Nanobody variants against a Brevibacillus DUF2283 protein

A surface crowded with glutamates and aspartates poses a chemical problem, because every carboxylate that a binder covers gives up water and needs something in return. This site, on a DUF2283 domain-containing protein from Brevibacillus, mixed such acids with aromatic and aliphatic side chains across its strands and loops. All structures and outcomes here were computed, so each statement about binding is a prediction from a modelled interface rather than a measurement.

Target sequence: MDIHNHAALMEILEKAYVNQQVQITYTDWEGDEQEDEVVTTFRGTLLGVSLVDNEFEEKDLALRFLEDDDEVELLMEIPADEQDLGVSEEQLVRIFGTEAELVLAK

Starting nanobody: QLQLVESGGGLVQAGGSLRLSCTASGSSYKMGWFRQGPGKEREFVASIRTKSGNTYYVDSVKGRFTISRDNAKNTLYLQMNSLKSEDTAVYYCAAKIKTFSSSDTHWGKGTRVTVSS

Residues were numbered sequentially along each chain, without an antibody scheme. Each step was made on, and compared with, the best variant so far, called the working design.

The first step changed Ser103 to Gly in the binder's CDR3, where the serine only grazed target Leu75. The calculation strongly disfavored it, and no reliable pose emerged. So faint a contact could not explain that, though glycine may have made the loop too flexible.

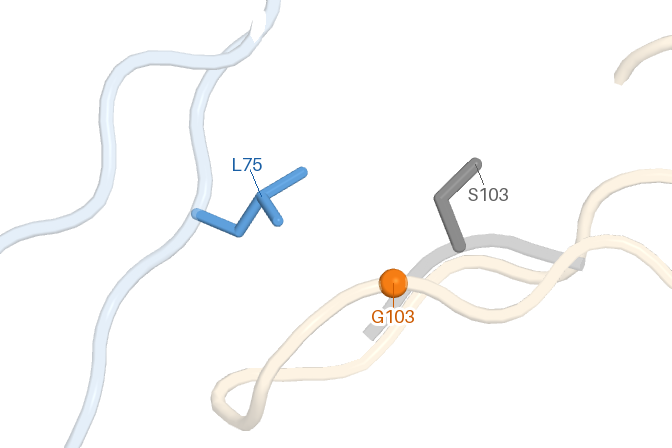
Binder Ser103 to Gly beside target Leu75, with the old side chain gray, the new one orange and the target blue. Throughout, dashed lines are the polar contacts of just the one model drawn; the discussion ignores those that don't recur across predictions.

Next, Ser27 to Lys in CDR1 came with Lys51 to His in CDR2. The serine had brushed target Glu33, while the lysine lay against target Glu30 and hydrogen-bonded to it through its own backbone. Predicted binding was essentially unchanged, and the starting design stayed. Lys27 bonded to the backbone of target Glu30, and His51 met target Trp29 and Glu99, so gains and losses perhaps cancelled.

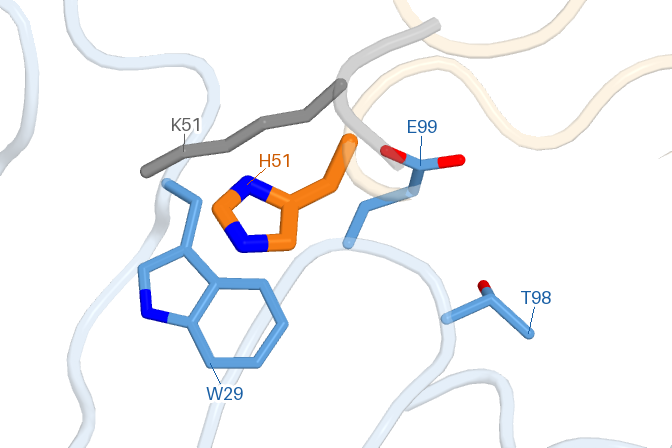
Binder Lys51 to His near target Trp29, Thr98 and Glu99, with the old binder laid onto the new pose.

Lys51 to Arg was then paired with Thr105 to Arg, replacing the binder's lysine on target Glu30 and a threonine hydrogen-bonded to target Glu55. The pair was computed to be very unfavorable, and the binder could not be placed with confidence. Extra positive charge was evidently not enough on this acidic surface, although neither arginine could be singled out.

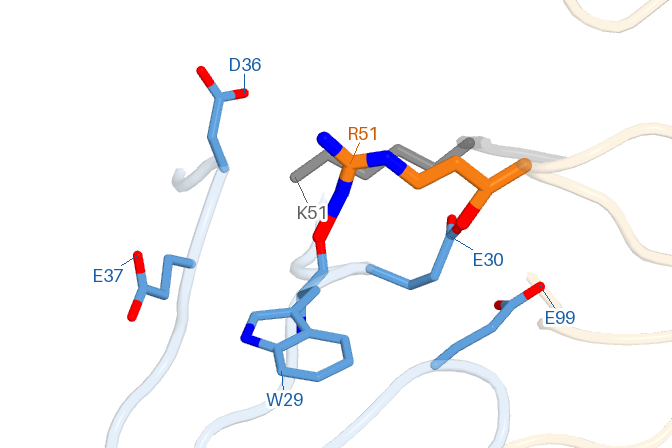
Binder Lys51 to Arg near target Trp29, Glu30, Asp36, Glu37 and Glu99.

Arg49 to Tyr replaced a CDR2 residue that formed salt bridges with target Glu58 and Glu99 and rested against Thr98 and Glu99. The modelled interaction got stronger, and Tyr49 entered the working design. The tyrosine packed against target Glu30 and Thr98 and hydrogen-bonded to target Glu77, while binder Lys98 gained contact with target Glu99. A rigid ring with a polar tip probably fitted among these acids better than a flexible cation.

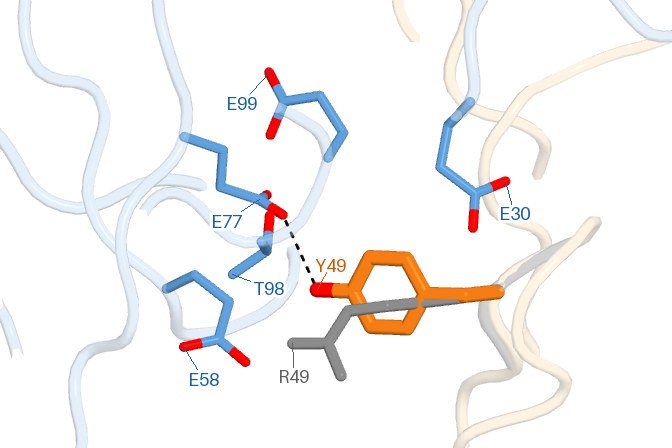
Binder Arg49 to Tyr among target Glu30, Glu58, Glu77, Thr98 and Glu99.

In the binder's framework, Gly32 to Asp accompanied Ser47 to Arg. Both old residues touched target Phe56, the glycine only faintly. The step was predicted to weaken binding greatly and gave no dependable pose. Two larger, charged side chains may have left the phenyl ring nowhere suitable to sit.

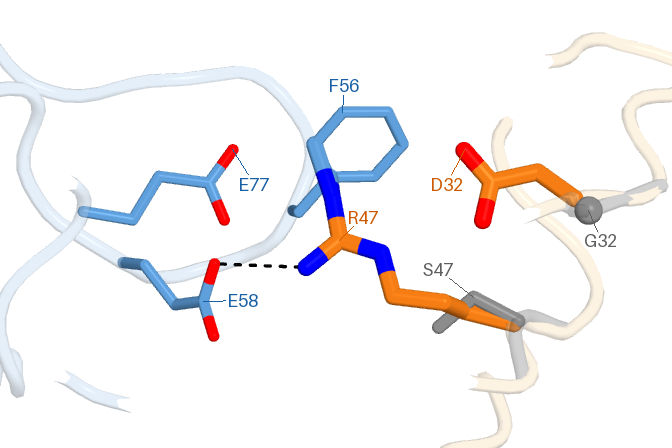
Binder Ser47 to Arg and Gly32 to Asp near target Phe56, Glu58 and Glu77, with the old binder laid onto the new pose.

Another step combined Ser47 to Trp, against target Phe56, with Ser52 to His, where the binder's backbone hydrogen-bonded to target Glu30. The calculation heavily disfavored the combination. Trp47 still met Phe56, but His52 hardly reached Glu30, and binder Tyr49 lost its bond to target Glu77. Added bulk at either position may have shifted CDR2.

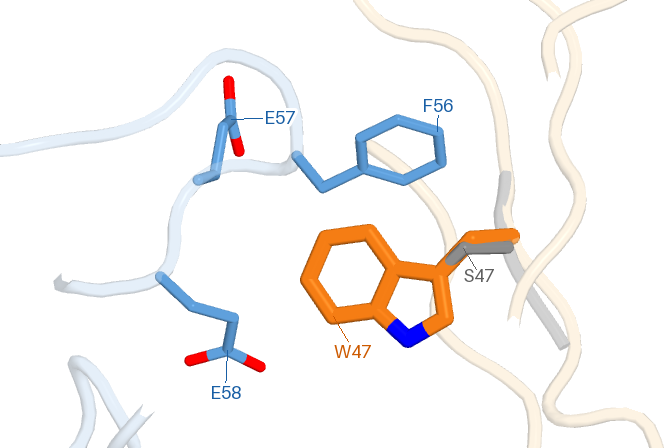
Binder Ser47 to Trp beside target Phe56, Glu57 and Glu58.

Tyr49 to Arg was tried with Phe100 to Arg. The tyrosine had contacted target Glu30, Glu77 and Thr98. The phenylalanine, in CDR3, covered target strand residues Tyr26, Thr40, Phe42, Val72, Glu73 and Leu74, and made a main-chain hydrogen bond with Leu75. The modelled interaction got much weaker. Arg49 recovered its salt bridges, but Arg100 kept only Thr40, Leu74 and the main-chain bond. Besides undoing the earlier gain, the step probably suffered from placing a charge on a largely nonpolar patch.

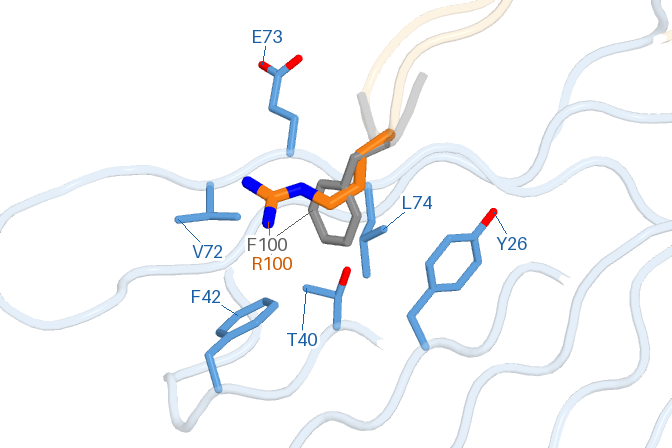
Binder Phe100 to Arg over target Tyr26, Thr40, Phe42, Val72, Glu73 and Leu74.

Then came Tyr29 to His in CDR1 and Lys96 to Arg in CDR3. The tyrosine had leaned on target Glu30 and Glu99, and the lysine lay along target Phe56 with salt bridges to Asp60 and Glu77. The pair was computed to be favorable, and both changes were carried forward. His29 kept Glu30 and hydrogen-bonded to Glu77, while Arg96 retained the lysine's partners and added target Asn54. Binder Lys30 and Tyr49 also gained polar bonds to target Glu58. This fuller network was the likely benefit, though the credit could not be divided.

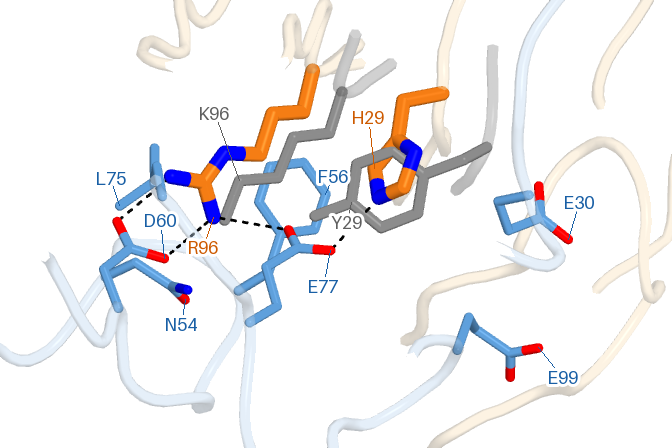
Binder Lys96 to Arg and Tyr29 to His among target Glu30, Asn54, Phe56, Asp60 and Glu77.

Arg96 to Lys and Phe100 to Ile altered that CDR3 arginine, beside target Asn54 and Phe56, and the ring on the target's strands. Together they were predicted to weaken binding. Lys96 kept both salt bridges but lost Asn54, and Ile100 fell short of target Val72 and Glu73. Preserving charge and hydrophobicity apparently did not make up for shorter reach.

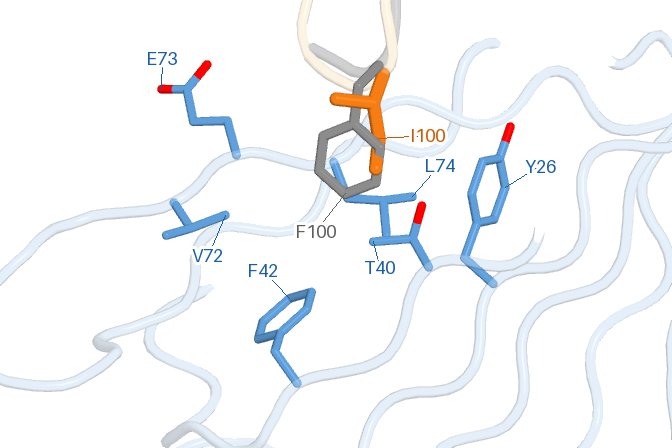
Binder Phe100 to Ile over target Tyr26, Thr40, Phe42, Val72, Glu73 and Leu74.

Tyr56 to Thr, at a binder position that skimmed target Glu58, Thr98 and Glu99, was combined with Phe100 to His on the strand patch. The calculation disfavored this variant. Thr56 made no lasting contact, and His100 held only target Leu74 and the main-chain bond to Leu75. The smaller, more polar ring was a plausible cause, but binder Tyr49 and Ser52 lost contacts too.

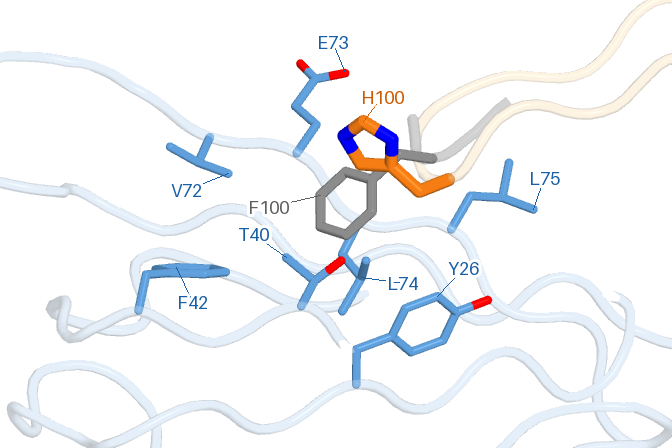
Binder Phe100 to His near target Tyr26, Thr40, Phe42 and Val72 through Leu75.

In CDR2, Tyr49 to Thr came with Lys51 to Pro. By then the tyrosine touched target Glu30, Thr98 and Glu99 and hydrogen-bonded to Glu58 and Glu77, while the lysine bonded to target Glu30 and the Glu35 backbone. The modelled interaction became far weaker. Thr49 reached only Glu30 and Glu99, Pro51 merely rested on Glu30, and binder His29 lost its contacts. Threonine was presumably too short to span the acids, and proline had no hydrogen-bond donor to offer.

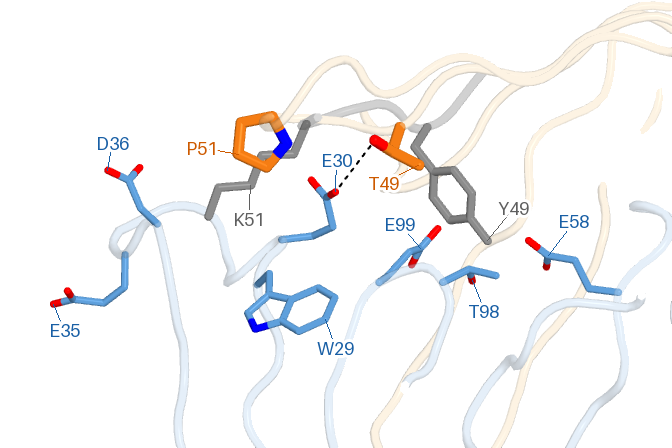
Binder Tyr49 to Thr and Lys51 to Pro near target Glu30, Glu35, Glu58, Thr98 and Glu99.

Thr50 to Trp and Ser103 to Ala involved two peripheral binder residues, the first grazing target Glu30 and the second target Asp60 and Leu75. The calculation favored the pair, and both joined the working design. Trp50 only brushed target Glu30 and Glu33, Ala103 brushed Leu75, and binder Lys51 gained packing against target Asp32. These light contacts did not really explain the gain, which may have come from steadier loop conformations.

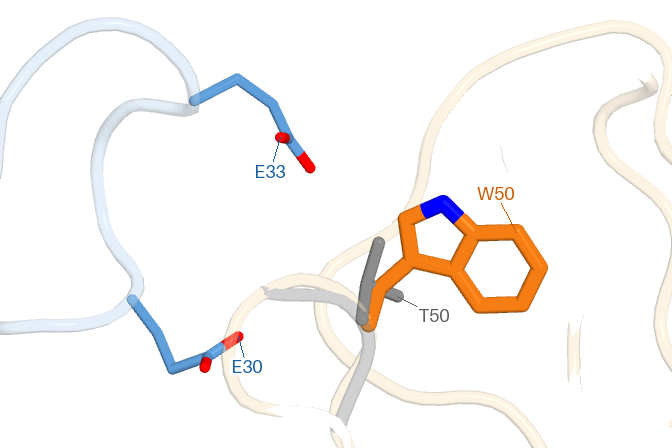
Binder Thr50 to Trp near target Glu30 and Glu33.

Arg96 to Lys was next paired with Phe100 to Met. The binder's arginine now packed against target Asn54, Phe56 and Glu77 and formed salt bridges with Glu55, Asp60 and Glu77, while the phenylalanine still covered the strand patch. The step was computed to be unfavorable. Lys96 gave up Asn54 and Glu55, and Met100 missed target Val72 and Glu73, as isoleucine had. Either loss of coverage could have mattered.

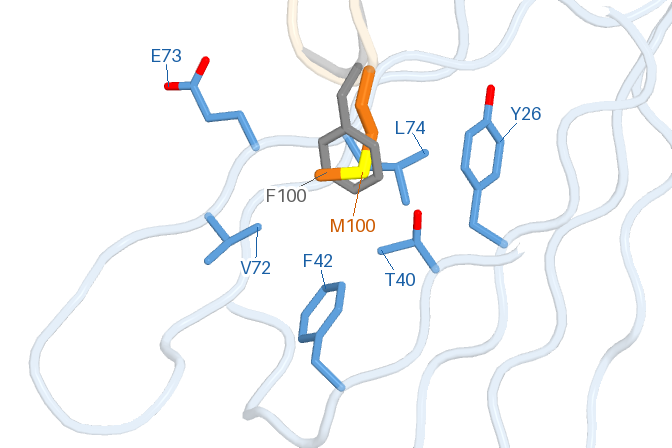
Binder Phe100 to Met over target Tyr26, Thr40, Phe42, Val72, Glu73 and Leu74.

In CDR1, His29 to Lys accompanied Lys30 to Ile. The histidine had contacted target Glu30 and Glu77, and the lysine lay on target Phe56 while bridging Glu58 and Glu77. These changes were predicted to weaken binding sharply. Lys29 formed a salt bridge to Glu77, but Ile30 kept only Phe56, and binder Tyr49 lost its Glu77 bond. A charge moved one residue along seemed unable to replace one that reached both acids.

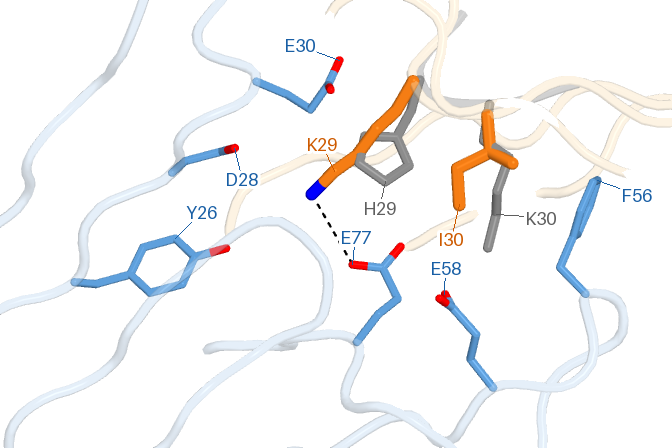
Binder His29 to Lys and Lys30 to Ile near target Glu30, Phe56, Glu58 and Glu77.

Ala94 to Ile enlarged a residue at the base of CDR3 that scarcely touched target Phe56. The modelled interaction got weaker. Ile94 packed against the ring, but binder Phe34 no longer did, suggesting that the new contact had displaced an existing one.

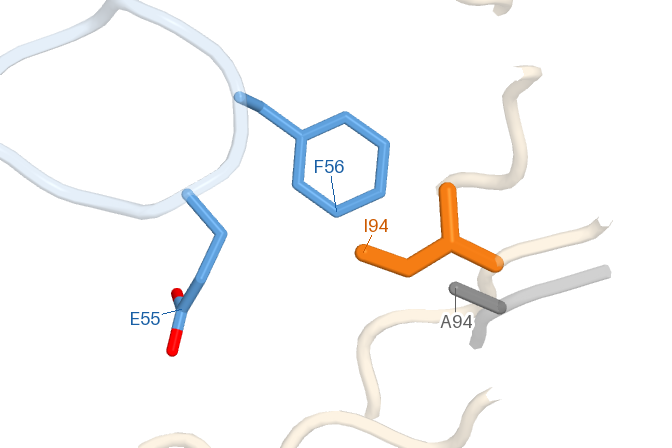
Binder Ala94 to Ile beside target Glu55 and Phe56.

Arg96 to Ala with Phe100 to Met replaced the binder's link to target Glu55, Asp60 and Glu77 along with its ring on the strand patch. This was computed to be strongly unfavorable. Ala96 touched only target Phe56, and Met100 again missed target Val72 and Glu73. The otherwise identical variant with Lys96 had suffered less, which pointed to the value of a long, positive side chain there.

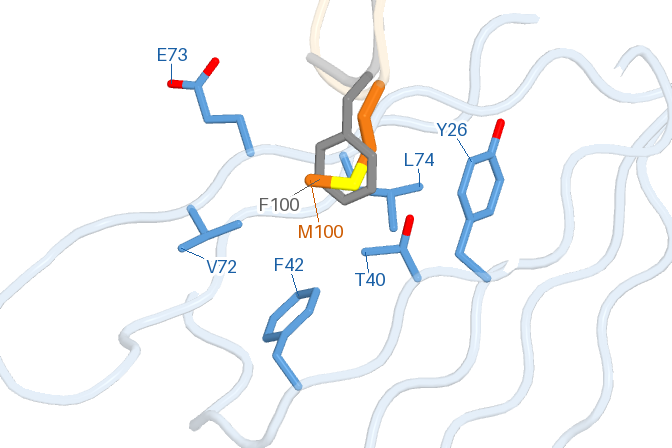
Binder Phe100 to Met beside target Tyr26, Thr40, Phe42, Val72, Glu73 and Leu74.

Gly32 to Asp was also made alone, where the binder's glycine just reached target Phe56. The calculation strongly disfavored it and yielded no trustworthy pose. The aspartate could therefore have accounted for the earlier loss alongside Arg47, probably by forcing a carboxylate into a tight space near an aromatic ring and other acids.

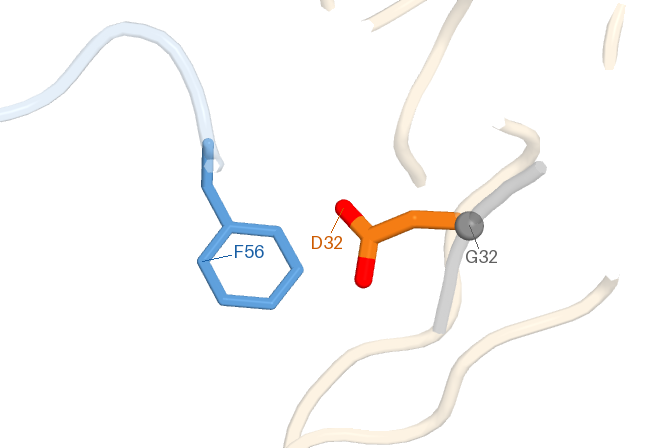
Binder Gly32 to Asp beside target Phe56.

The best design overall carried Tyr29 to His, Arg49 to Tyr, Thr50 to Trp, Lys96 to Arg and Ser103 to Ala. It was predicted to bind far more strongly than the start, with a confidently modelled interface.

Final nanobody: QLQLVESGGGLVQAGGSLRLSCTASGSSHKMGWFRQGPGKEREFVASIYWKSGNTYYVDSVKGRFTISRDNAKNTLYLQMNSLKSEDTAVYYCAARIKTFSSADTHWGKGTRVTVSS

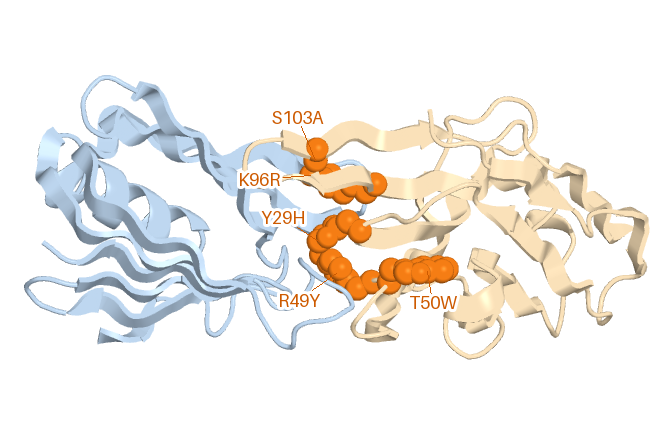
The whole final complex, with the target pale blue, the binder pale orange and side chains that differ from the start as orange spheres.

The predictions favored a binder that met the acids at particular places. Binder Lys30 and Arg96 supplied salt bridges to target Glu55, Glu58, Asp60 and Glu77, supported by hydrogen bonds from binder His29 and Tyr49, while binder Lys51 and Ser52 held the target's Glu30 loop. On the strand patch, the predictions favored the broad nonpolar ring of binder Phe100, with its backbone paired to target Leu75. Every variant that replaced it fared worse, though each carried a second change. Around target Phe56, they favored keeping binder Gly32, Ser47 and Ala94 small, alongside the packing from binder Phe34 and Phe44. They argued against adding bulk or charge at those small positions, removing the well-placed cations, or putting glycine at binder position 103.